Q: An arginine on a loop of the target, a bacterial GxxExxY protein, meets several residues of a 92-residue minibinder.

The target sequence is MCNNEDHDLSWRVIGLAIEVHRQLGPGLLERVYEECLCYELQQAGIPFLRQSRLPLRYKATELNCGFLIDLVIDNSLIVEIKSVDQILPVHEAQLLTHLRLSRIPLGLLMNFNTAVLKDGIRRRRV

The starting binder is MKYSSLEEILADPAEIRREMREAVAKLKRRVRREDFSPGQIRWAFNNRMNHPLARALNEMGRRPTRADLERFYEAYAGEFDRGIREILRARR

Structure prediction before any mutation:
């Protein structure tokens, strides 16, 4: 678990998210934070794909049933954006499911409805 | 800036084929050790290929759109499908 590139990317992305939170403050809709974070990613030259749809294998069938990842960043990091009073276990379980199905090893759950964004970030690795 | 349009990116097959060879090699190693479904393989392959495209478009001041990704797939569909089948054959 000592890949410096993974640490660098996640720290860069957290830094950009902190800038978004500094400009906007808490209490906005998730979509607003997502758009602003995408702006910051673009300005930083970090490639990303939005709203990536994951397949689910159920028995012998592949289902395309609406597992949407908010952001897949540089083929290596998932970011899920929230604007909620409190992160719940279901939010973390959903992130872990996205990591397992996508086979991307690192994810950040970011709750922008916080006074200090770092207190709203959960990191998970699979 | 190396490219000024999606058409120029798609007309440079050497870069795309290099990325594809790397994607196939990595995924073949993984499917020998892990249980991937065919859909998961296609998703992982597309994810690996779409990010270099996203980077190139970003350098032009654009974000990738669904239409951009569809055009990318269409331009290389035979090669992508062959790469995906090669990965599937390496699966247990």
């Amino acid at each position: 678990m000592c890949n410096n590139e993974d640490h660098d990317l996640s720290w860069r992305v957290i830094g950009l998210a902190i800038e978004v939170h500094r400009q906007l403050g808490p209490g906005l809709l998730e979509r607003v934070y997502e758009e602003c974070l995408c702006y910051e990613l673009q300005q930083a030259g970090i490639p990303f794909l939005r709203q990536s749809r994951l397949p689910l294998r159920y028995k012998a069938t592949e289902l395309n049933c609406g597992f949407l990842i908010d952001l897949v960043i540089d083929n290596s990091l998932i970011v899920e954006i929230k604007s909620v009073d409190q992160i719940l276990p279901v939010h973390e379980a959903q992130l872990l499911t996205h990591l397992r199905l996508s086979r991307i090893p690192l994810g950040l759950l970011m709750n922008f409805n916080t006074a200090v964004l770092k207190d709203g970030i959960r990191r998970r690795r699979v | 800036m190396k490219y000024s349009s999606l058409e120029e990116i798609l007309a440079d097959p050497a870069e795309i084929r290099r990325e594809m060879r790397e994607a196939v090699a990595k995924l073949k190693r993984r499917v020998r050790r892990e249980d991937f479904s065919p859909g998961q393989i296609r998703w992982a392959f597309n994810n690996r290929m779409n990010h270099p495209l996203a980077r190139a478009l970003n350098e032009m001041g654009r974000r990738p759109t669904r239409a951009d990704l569809e055009r990318f797939y269409e331009a290389y569909a035979g090669e992508f499908d062959r790469g995906i089948r090669e990965i599937l054959r390496a699966r247990r």

How do they fit together?

A: The complexes are models, and every binding outcome is a prediction drawn from them. That arginine, R103, faces the binder's second helix, the following loop and the start of its third helix. The third helix continues across target P55, L49 and P47, and the next loop reaches target F48.

Q: What do the binder substitutions G39R and R48L do?

A: They are predicted to impair binding severely. In the third helix, G39 grazes target P55 and E62, and R48 rests against target N75. Arginine may crowd the space glycine leaves, but the mutant has no reliable placement to confirm this.

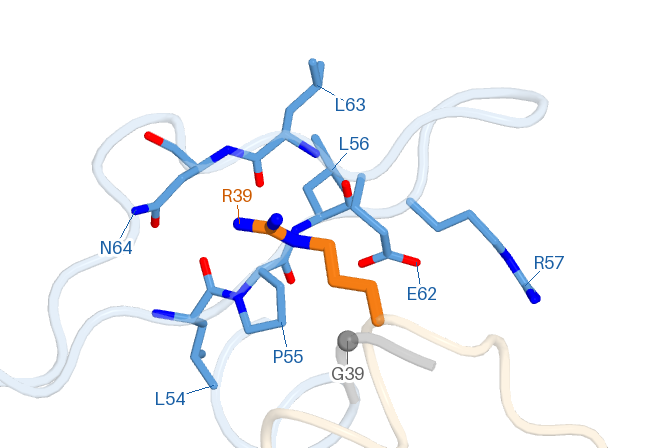
G39R laid onto the earlier pose near target P55 and E62, with the old side chain gray, the new orange and target residues blue. In every panel, a dashed line is a polar contact in that particular model; a bond that most other predictions lack is treated as absent in the text.

Q: And W43F, H51N and N58D?

A: This scores far below the starting design, with no dependable pose. All sit in the third helix. W43 covers target L54, P55 and I69, H51 hydrogen-bonds to the backbone of target V72, D74 and N75, and N58 touches target Q42. Their effects cannot be separated.

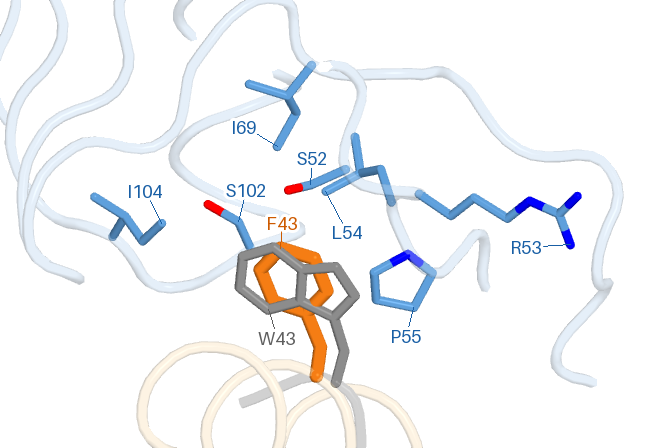
W43F beside target S52, L54, P55 and I69.

Q: What about R63H and P64H, in the loop after that helix?

A: Predicted binding is weaker. H63 still lies against target C38 and F48 but lacks arginine's salt bridge to target E35. H64 gains a hydrogen bond to the target R50 backbone, which apparently cannot offset that loss and others, including binder D35's salt bridge to target R57.

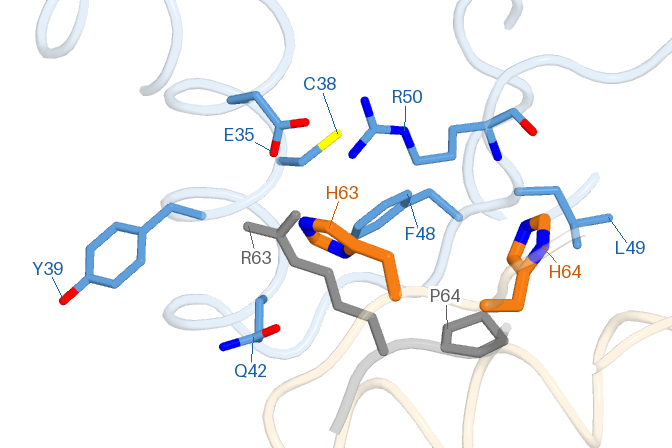
R63H and P64H near target E35, F48 and R50.

Q: How do Q40M and N58S fare?

A: The modelled interface deteriorates sharply, and the binder's position becomes uncertain. Q40, early in the third helix, hydrogen-bonds to target R103, which methionine is poorly suited to do. Serine also shortens the reach toward target Q42, so either could matter.

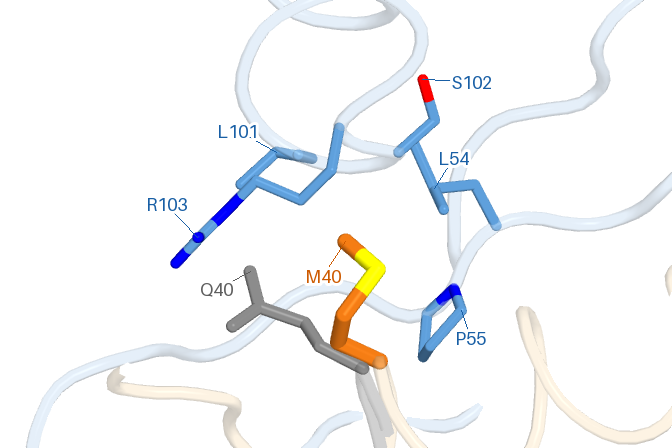
Q40M near target L101, S102 and R103.

Q: What happens with F36M, G39Q and N50A?

A: Predicted binding is much weaker, and no clear complex emerges. The mutant removes a loop aromatic from target R103, trims a helix contact with target L49, and adds bulk at position 39. Crowding there is again possible but unproven.

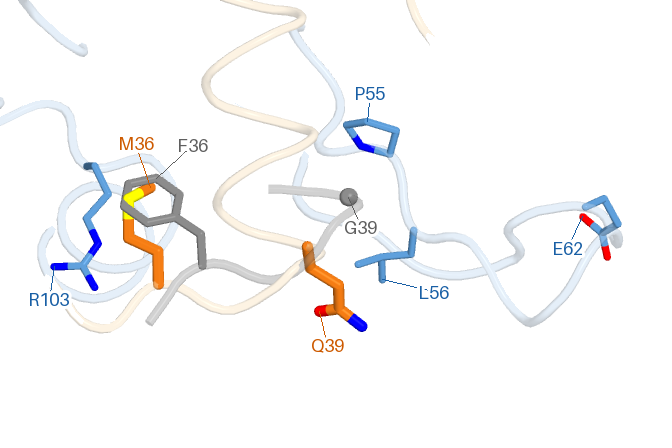
G39Q and F36M with target P55, E62 and R103.

Q: And A54E with N58A?

A: The pair scores far below the start, without a trustworthy pose. These third-helix residues originally touch target P47 and Q42. A charge against proline's nonpolar ring may be costly, as may losing the amide at 58.

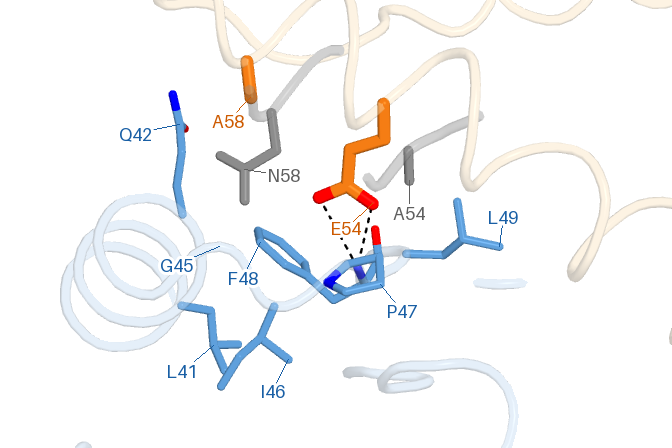
N58A and A54E near target Q42 and P47.

Q: What of R62T, R63W and P64Y?

A: A large loss of binding is predicted, and the models give no firm arrangement. Binder R62 and P64 only brush the target, whereas R63 pairs with target E35. Losing that charge or fitting bulky rings into this loop could be responsible.

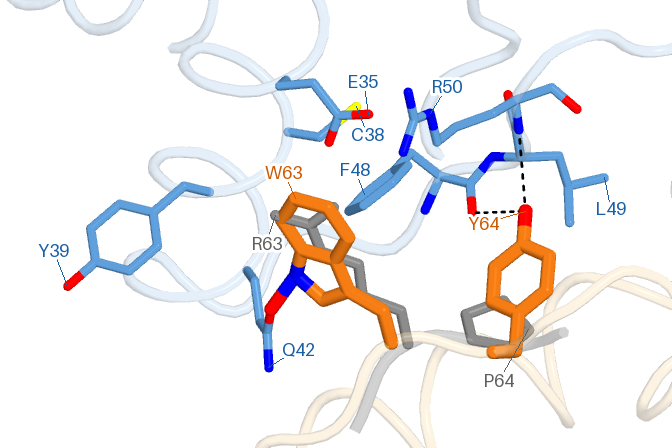
R63W and P64Y beside target E35, C38 and F48.

Q: How about W43I and N58E?

A: The modelled interface deteriorates badly, leaving the pose unresolved. Branched isoleucine probably cannot cover target L54, P55 and I69 as tryptophan's flat ring does, though the new charge near target Q42 may contribute.

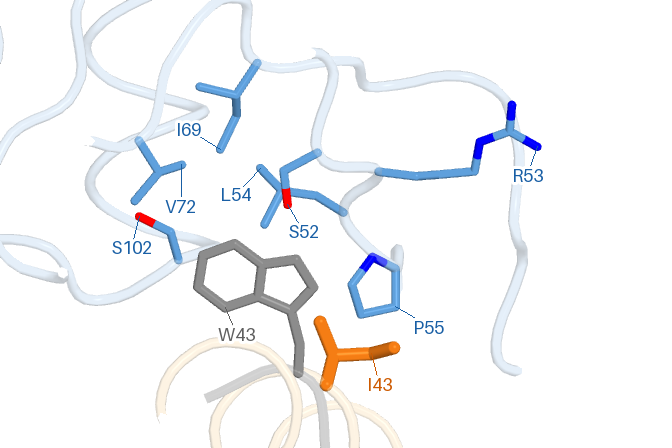
W43I laid onto the earlier pose near target L54, P55 and I69.

Q: What follows from E34N and H51Q?

A: They are predicted to impair binding. The loop residue N34 loses glutamate's salt bridge to target R103. Q51 keeps hydrogen bonds to the backbone of target V72 and D74 but lets go of P47, F48 and N75. Either loss could explain it.

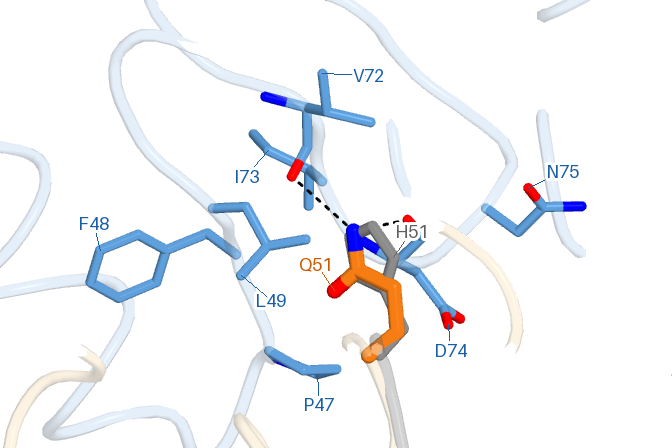
H51Q among target P47, V72, D74 and N75.

Q: And H51T with N58Q?

A: Predicted binding is much stronger, and this becomes the current lead. T51 gives up histidine's hydrogen bonds and simply rests on target P47 and D74. Q58, a carbon longer than asparagine, now hydrogen-bonds to the backbone of target I46 and F48, while binder Q40 gains a bond to the target R100 backbone. Glutamine's reach is a plausible cause, although neither substitution appears alone.

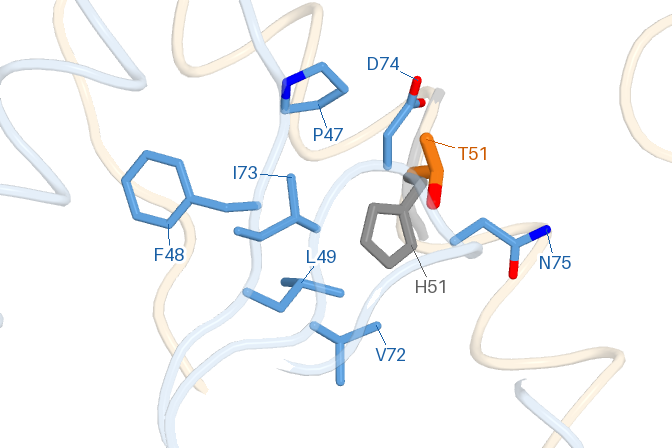
H51T beside target P47, D74 and N75.

Q: What do F36W and W43F do to that design?

A: The mutant scores above it, so both carry into the current lead. W36 lies against target R103 as phenylalanine did, offering a broader ring. F43 loses the hydrogen bond to the target R53 backbone but nestles against S52, R53, L54, P55 and S102. The earlier mutant containing W43F therefore probably suffered from its other substitutions or its different background.

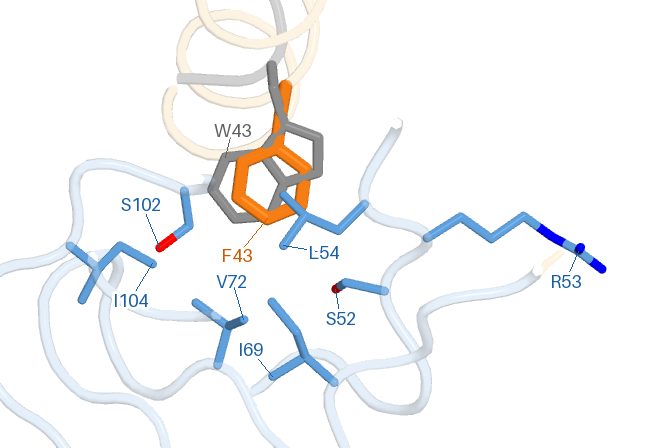
W43F with target S52, R53, L54 and S102.

Q: What about Q40R and L69A?

A: These are predicted to impair binding greatly, with no settled pose. Q40 hydrogen-bonds to the backbone of target R100 and L101, and arginine would bring positive charge beside target R103. Alanine also shrinks a fourth-helix contact with target L49.

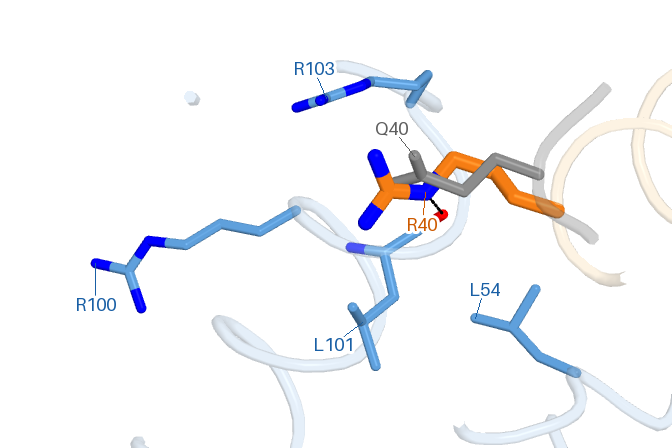
Q40R near target R100, L101 and R103.

Q: How do F43L and A54M fare?

A: They score far below the current lead, and the binder cannot be placed reliably. Leucine, like isoleucine earlier, removes the ring facing target L54 and P55. Methionine might also overfill the space by target P47.

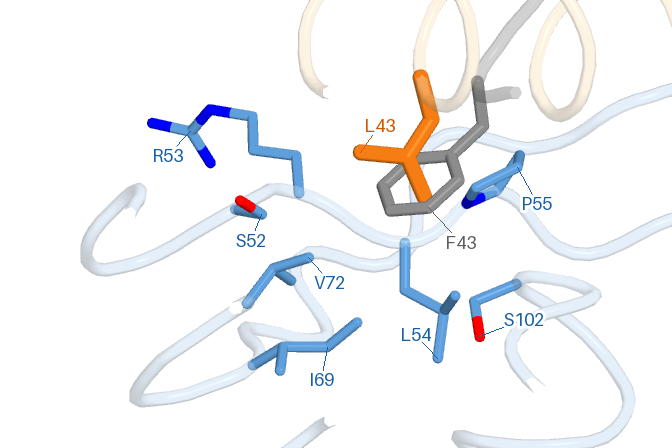
F43L near target S52, L54 and P55.

Q: And Q40P, R42Q and Q58F?

A: Predicted binding is far weaker, with no convincing complex. The new side chains at 40 and 58 cannot hydrogen-bond to the target backbone, and proline may distort the third helix. R42Q, in the same helix, removes a salt bridge to target E62.

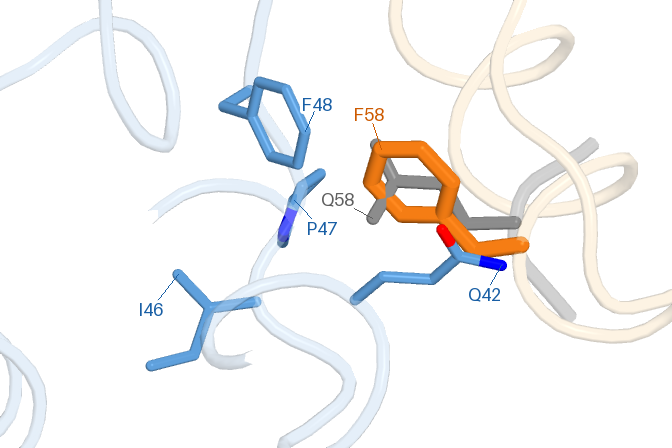
Q58F beside target Q42, I46 and F48.

Q: What happens with R48I, Q58N and R63Q?

A: The modelled interface deteriorates markedly. I48 touches target N75, and Q63 loses the salt bridge to target E35. The shorter N58 still bonds to the target I46 backbone but misses F48, which supports the idea that reach matters there without isolating it.

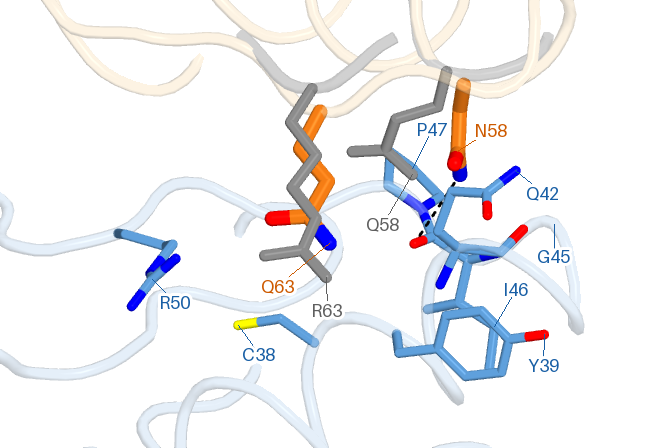
Q58N and R63Q with target Q42, I46 and R50.

Q: What of N47V, R63Q and P64A?

A: These are predicted to improve binding, and all enter the current lead. In the third helix, V47 trades a hydrogen bond to target N75 for packing against L49 and N75. Q63 keeps touching target F48, losing both the E35 salt bridge and a like-charge approach to R50. A64 makes no lasting contact. Nonpolar packing and reduced repulsion may outweigh the lost bonds.

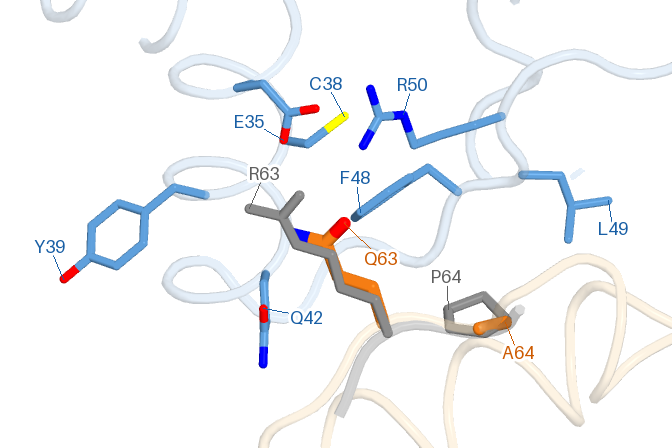
R63Q and P64A near target E35, F48 and R50.

Q: How about R55V and R66Y?

A: Predicted binding is much weaker. V55, in the third helix, still touches target P47 but forfeits the salt bridge to D74. Y66, in the fourth, removes a like charge near target R53 without gaining a steady contact. The missing salt bridge seems the likelier cause.

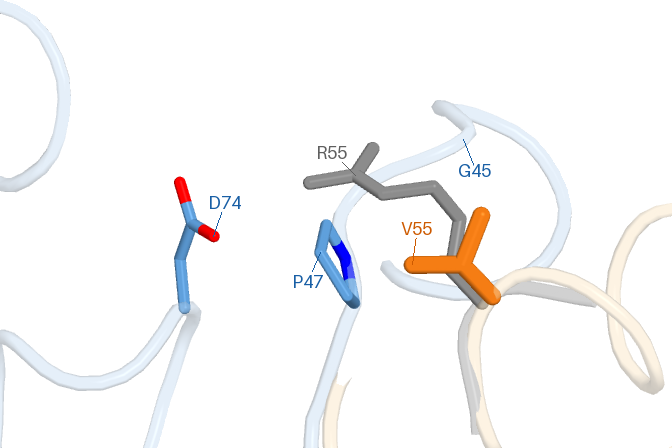
R55V beside target P47 and D74.

Q: And D35H with Q58S?

A: This scores well below the current lead, a large drop. The loop residue H35 keeps its backbone hydrogen bond to target R103, but S58 no longer bonds to target I46 or F48, and binder T51 loses its hold on target P47 and D74. Serine is probably too short.

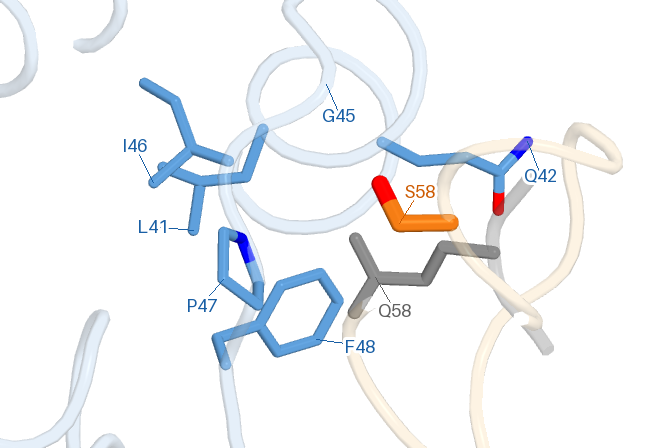
Q58S near target Q42, I46 and F48.

Q: What do R30Q and E34Q do?

A: Predicted binding is essentially unchanged, so the current lead stays. These residues, in the second helix and following loop, only skim target R103 in this design. The glutamines make no steady contact, so little seems to be at stake.

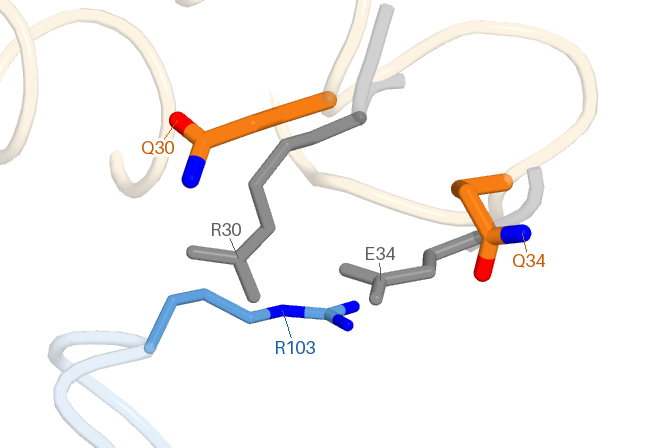
E34Q and R30Q near target R103.

Q: Which design is best overall?

A: The one carrying F36W, W43F, N47V, H51T, N58Q, R63Q and P64A. It scores far above the start, and its modelled interface is confident.

Its sequence is MKYSSLEEILADPAEIRREMREAVAKLKRRVRREDWSPGQIRFAFNVRMNTPLARALQEMGRQATRADLERFYEAYAGEFDRGIREILRARR

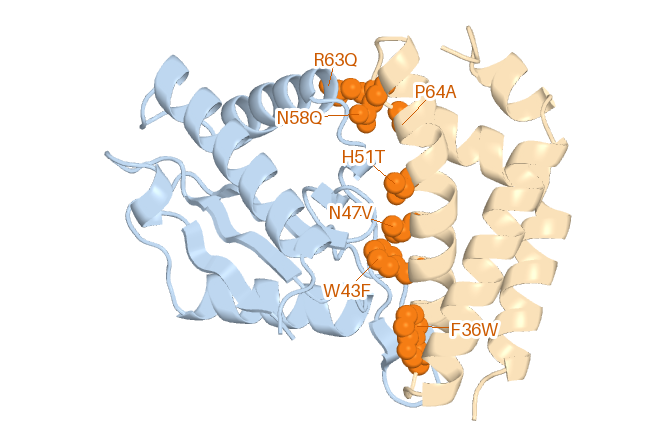
The final complex, with the target pale blue, the binder pale orange and side chains differing from the start as orange spheres.

Q: What does this target want from a binder?

A: The predictions favor glutamines at binder positions 40 and 58, where neutral amides reach the target backbone at R100 and L101, and at I46 and F48. They favor aromatic rings at 36, against target R103, and at 43, over target L54 and P55. Compact valine at 47 and threonine at 51 suit the surface around target L49, P47 and N75, while arginines at 42 and 55 pair with target E62 and D74.

They disfavor shortening Q58, replacing Q40, removing the ring at 43 or the charge at 55, and adding bulk at 39, 54 or 64. Because the substitutions come in groups, each single-position preference remains an inference.